Shaping a minibinder against a MerR family protein

The starting design is a 67-residue, three-helix minibinder set against a MerR HTH family regulatory protein from Halobacteriovorax. All structures here are computed, as is every verdict on whether binding rises, falls or holds; nothing is measured.

Target: MKIGELSKKTGVAASAIRYYEKMELLVPRRGDNGYRDYPIEAVELLNLISLAKDLGLSLNEIKTVAKVLATNNPNGKLRKQLEDKMLELDNQIKVIRKFQKNIRNLLDSNCPL

Starting binder: MDLFEELFDKLIERLPGRHARQLRRAERRYRRLFRRPDRDPEDREADRRYLALMGAIAFLILIAVDA

The binder's third helix lays Tyr50, Leu53, Ile57, Leu60 and Ile61 along a largely hydrophobic target surface. Its second helix runs beside target Glu44 and Leu48, and its first reaches target Leu82 and Met86.

The first step gives the binder tyrosine in place of Arg29 and isoleucine in place of Ala56, and it is predicted to be a far weaker hit than the start. Arg29 lay against target Ile40 and Glu44, and Ala56 against target Val65, Ala66 and Leu69. The variant has no reliable placement; a branched side chain may crowd the alanine's niche, though either substitution could be responsible.

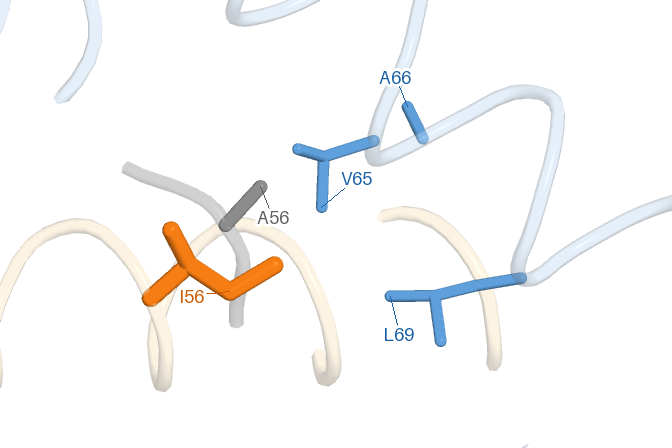
Isoleucine replaces Ala56 near target Val65, Ala66 and Leu69, with the old side chain gray, the new orange and the target blue. Each close-up shows one of several predicted models, with close polar atoms joined by dashes; the discussion ignores those that don't recur across predictions.

Versus the best design so far, still the start, tyrosine in place of Asp47 with leucine in place of Ala64 is predicted to bind far worse. Asp47 only grazed target Arg29, while Ala64 sat against target Leu57. Both replacements add bulk, a possible reason that no trustworthy complex emerges.

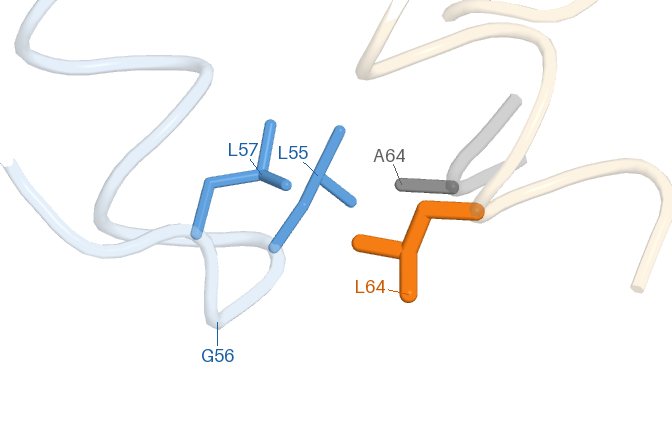
Leucine replaces Ala64 near target Leu55, Gly56 and Leu57, overlaid on the earlier pose.

If the binder takes methionine in place of Arg29 and arginine in place of Glu42, binding is expected to stay about flat. Met29 keeps target Ile40 and Glu44 and adds Glu41, but Arg42 turns a salt bridge with target Arg30 into a pairing of like charges. A gain and a loss may cancel, and the start is retained.

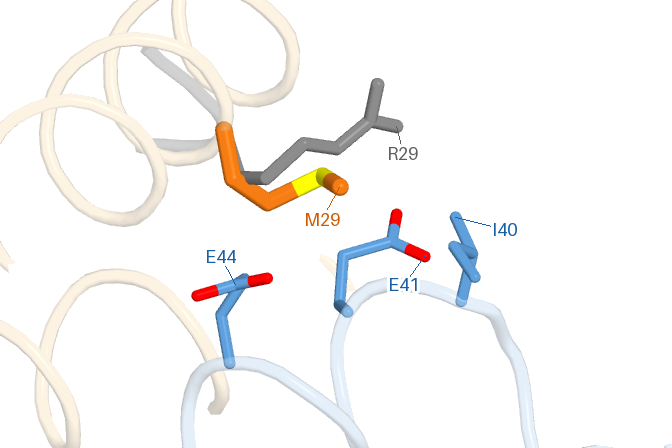
Methionine replaces Arg29 beside target Ile40, Glu41 and Glu44.

A binder with asparagine in place of Ala26 and valine in place of Phe59 is a far weaker predicted hit. The old residues met target Leu48 and Leu89, respectively. The new arrangement is uncertain, but a polar amide and a shorter side chain could each serve those leucines poorly.

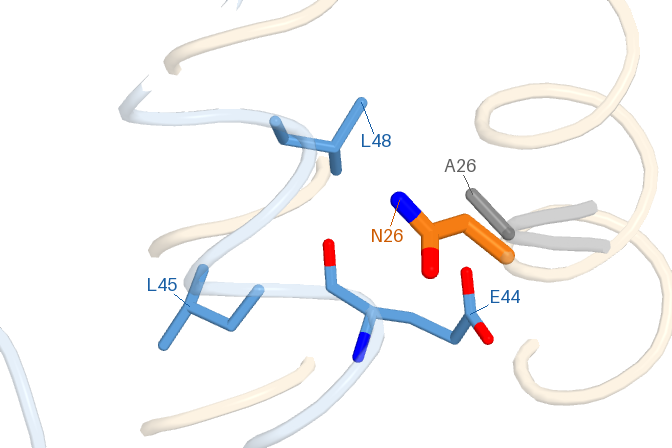
Asparagine replaces Ala26 near target Glu44, Leu45 and Leu48, overlaid on the earlier pose.

Against the best design so far, phenylalanine in place of Leu23 with glutamate in place of Asp43 is predicted to bind worse. Phe23 presses on target Leu48 and Leu51, which leucine only brushed, and position 43 stays marginal. However, binder Ile57 loses target Leu45 and binder Ala64 loses target Leu57, so the ring may unsettle the third helix.

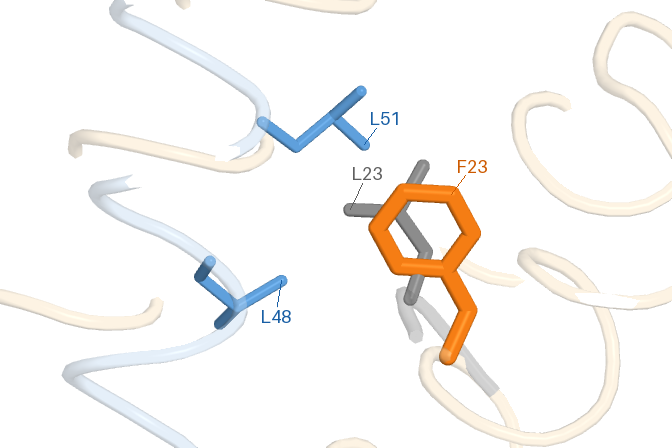
Phenylalanine replaces Leu23 beside target Leu48 and Leu51.

With glutamate in place of Leu7, isoleucine in place of Asp43 and tyrosine in place of Phe59, predicted binding drops sharply. Leu7 and Phe59 met target Met86 and Leu89, while Asp43 was peripheral. No dependable pose is found, perhaps because a charge and a hydroxyl now face a greasy patch.

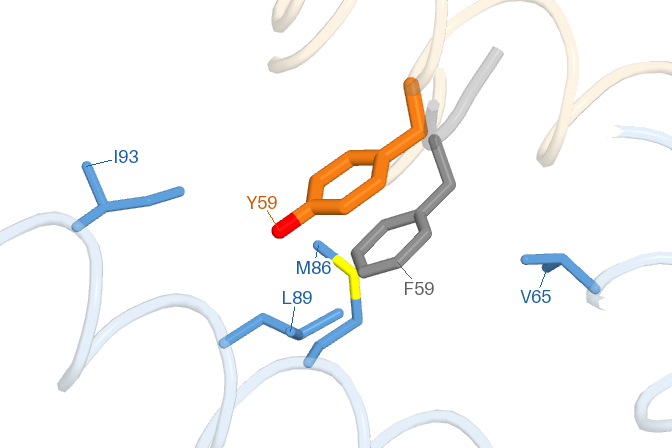
Tyrosine replaces Phe59 near target Val65, Met86, Leu89 and Ile93, overlaid on the earlier pose.

The binder with serine in place of Phe4 and leucine in place of Met54 is predicted to be a much weaker hit. Phe4 covered target Leu82, and Met54 target Leu48. Losing a large ring is a plausible cause, but the complex is too uncertain to assign blame, and the start remains the best design so far.

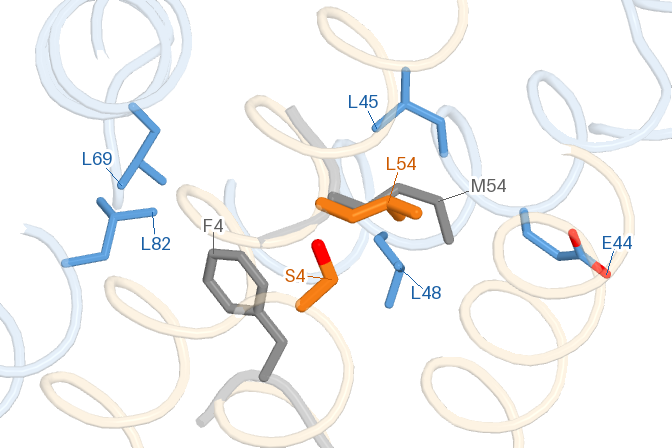
Leucine replaces Met54 and serine replaces Phe4, shown with target Glu44, Leu45, Leu48, Leu69 and Leu82.

Versus that design, methionine in place of Arg29 with arginine in place of Ala46 is predicted to bind better, and both are kept. Met29 again spans target Ile40, Glu41 and Glu44. Arg46 lies along target Val27 and Arg29, where alanine scarcely reached Val27. Its long side chain probably helps, although Met29 is never tested alone.

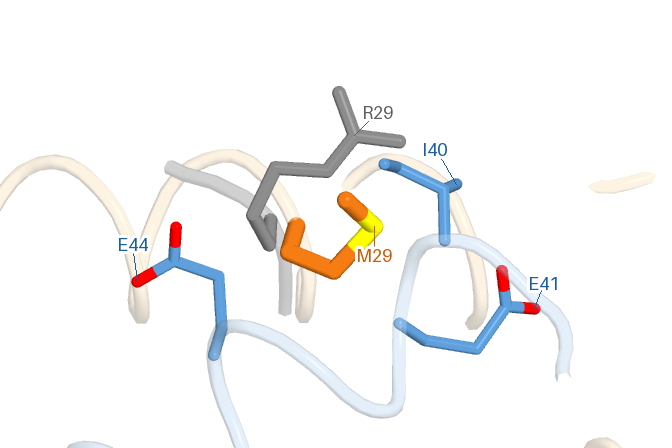
Methionine replaces Arg29 against target Ile40, Glu41 and Glu44.

If valine goes in place of Phe34 and alanine in place of Glu42, binding is expected to hold about level. Phe34 skimmed target Asn75 and Glu42 leaned on target Arg30. Neither replacement keeps a steady contact, suggesting that these edge positions contribute little. Neither is adopted.

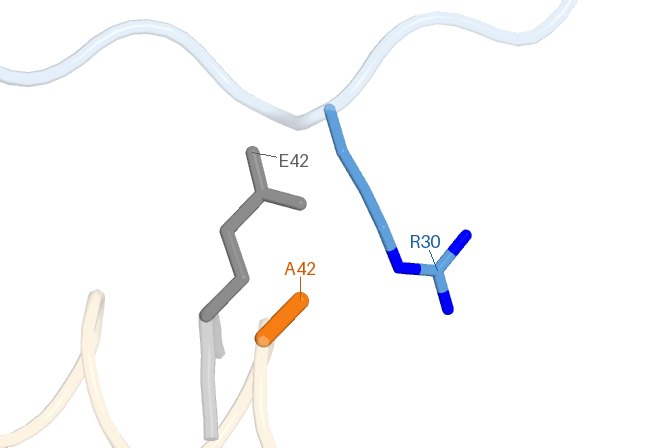
Alanine replaces Glu42 near target Arg30.

A binder with isoleucine in place of Leu7 and valine in place of Ile57 is a stronger predicted hit and becomes the best design so far. Ile7 firms up a faint contact with target Met86. Val57 retains target Leu48, Ile49 and Ile62, while binder Met54 gains target Leu45. The smaller valine may let the helix settle closer.

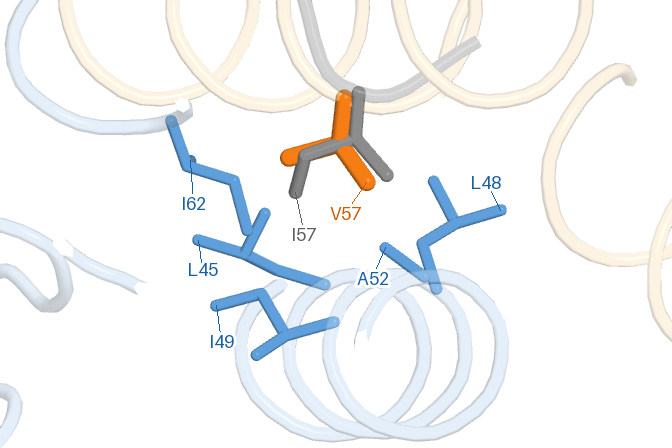
Valine replaces Ile57 among target Leu45, Leu48, Ile49, Ala52 and Ile62.

Compared with that design, arginine in place of His19, glycine in place of Ala26 and phenylalanine in place of Met54 together improve predicted binding, and all carry forward. Arg19 keeps target Leu51, and Gly26 largely gives up target Leu48. Phe54 covers target Glu44 as well as Leu45 and Leu48. Glycine may make room for the ring, though binder Gln22 loses its hydrogen bond to the backbone of target Asn47.

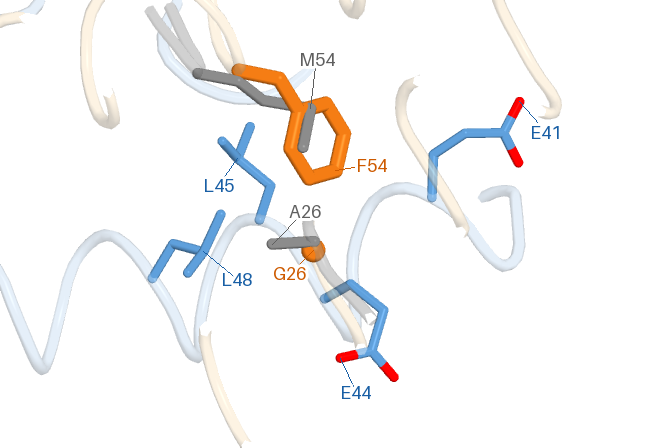
Phenylalanine replaces Met54 and glycine replaces Ala26 near target Glu41, Glu44, Leu45 and Leu48.

If the binder receives tyrosine in place of Arg25, leucine in place of Arg36 and alanine in place of Leu53, binding is expected to fall steeply. The arginines' salt bridges to target Glu44 and Glu41 disappear. Ala53 keeps target Leu45 but cannot reach Leu25 or Ala66. Lost charge pairing and lost hydrophobic contact could both contribute.

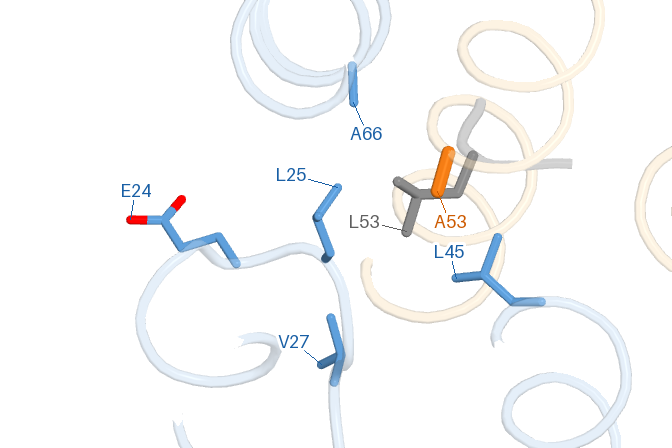
Alanine replaces Leu53 near target Glu24, Leu25, Val27, Leu45 and Ala66.

The binder with isoleucine in place of Gln22 and serine in place of Asp66 is predicted to be a stronger hit, and both substitutions stay. Ile22 rests on target Asn47 and Leu48, which glutamine by now only grazed. Position 66 has no lasting contact either way, so the new hydrophobic contact is the likelier explanation.

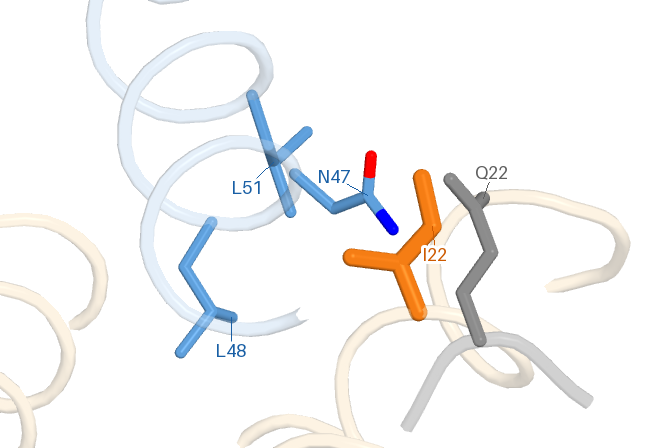
Isoleucine replaces Gln22 beside target Asn47, Leu48 and Leu51.

Versus the best design so far, leucine in place of Glu13 with methionine in place of Phe54 is predicted to bind worse. Leu13 gains only a glancing touch on target Arg97. Met54 holds target Leu45 and Leu48 but lets go of Glu41 and Glu44, which supports a role for the broad ring.

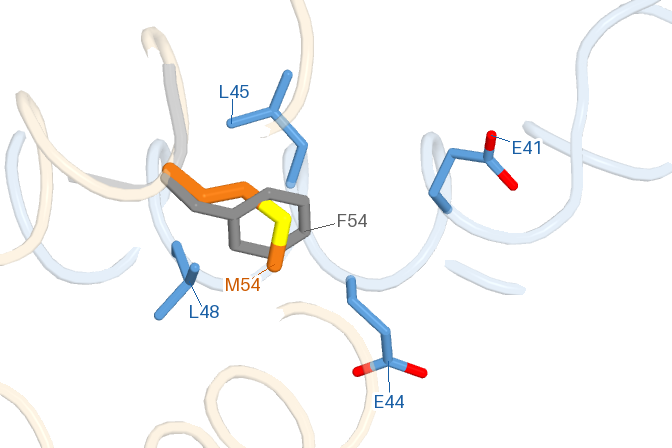
Methionine replaces Phe54 near target Glu41, Glu44, Leu45 and Leu48.

With glutamate in place of Arg18 and arginine in place of Phe34, predicted binding stays about the same. Neither position engages the target steadily, before or after, which probably explains the tolerance. The pair is not kept.

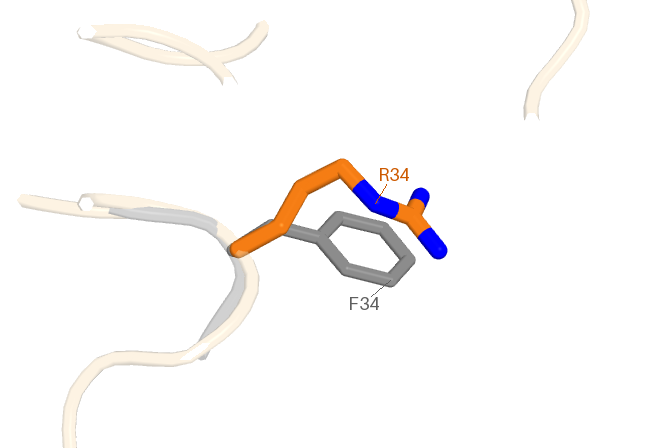
Arginine replaces Phe34, with no target residue close enough to draw.

A binder with alanine in place of Lys10 and proline in place of Asp38 is a comparable predicted hit and is set aside. Neither old residue held the target, and of the new ones only Ala10 brushes it, at Ile93. Binder Arg36 loses its salt bridge to target Glu41, apparently at little cost.

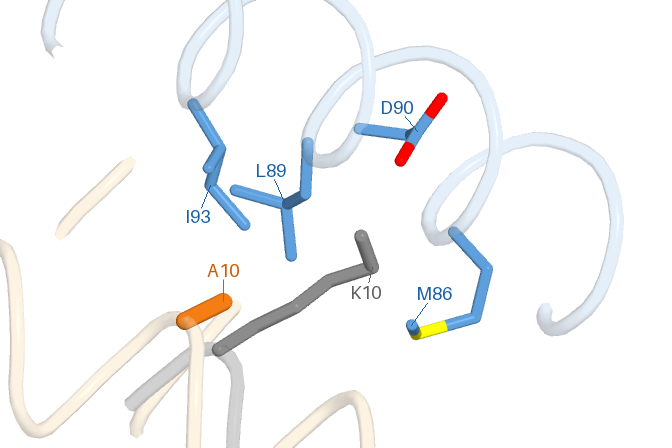
Alanine replaces Lys10 near target Met86, Leu89, Asp90 and Ile93.

Against the best design so far, phenylalanine in place of both Ile7 and Leu53 is predicted to bind worse. Phe7 still meets target Met86, and Phe53 adds target Val27 to Leu25, Leu45 and Ala66. The contacts do not explain the decline, though the rings may fit awkwardly.

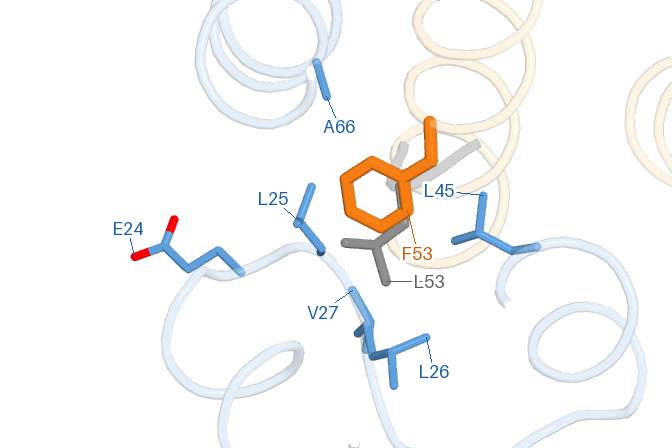
Phenylalanine replaces Leu53 among target Glu24, Leu25, Leu26, Val27, Leu45 and Ala66.

The best design overall carries Ile7, Arg19, Ile22, Gly26, Met29, Arg46, Phe54, Val57 and Ser66. It has a confidently modelled interface and is predicted to bind far better than the start.

Final binder: MDLFEEIFDKLIERLPGRRARILRRGERMYRRLFRRPDRDPEDRERDRRYLALFGAVAFLILIAVSA

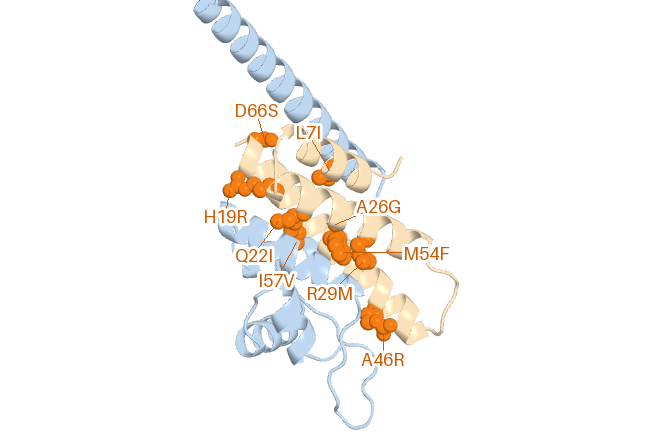
The final complex shows the target in pale blue and the binder in pale orange, with side chains that differ from the start as orange spheres.

The predictions favor a closely fitted hydrophobic third helix. Binder Tyr50 hydrogen-bonds to the backbone of target Val27, while Leu53, Val57, Leu60 and Ile61 supply aliphatic contacts and Phe54 spreads over target Glu41, Glu44, Leu45 and Leu48. Around this core, they favor nonpolar side chains at binder positions 4, 7, 22 and 29, a tiny residue at 26, a long arginine at 46, and Arg25 paired with target Glu44. Binder positions 18, 34 and 42 appear forgiving.

Since substitutions came in groups, the cautions are inferences. The predictions lean against enlarging binder Ala56 or Ala64, placing rings at 23 or 53, shrinking Leu53, replacing Phe59, and turning polar groups toward target Leu48, Leu82 or Met86.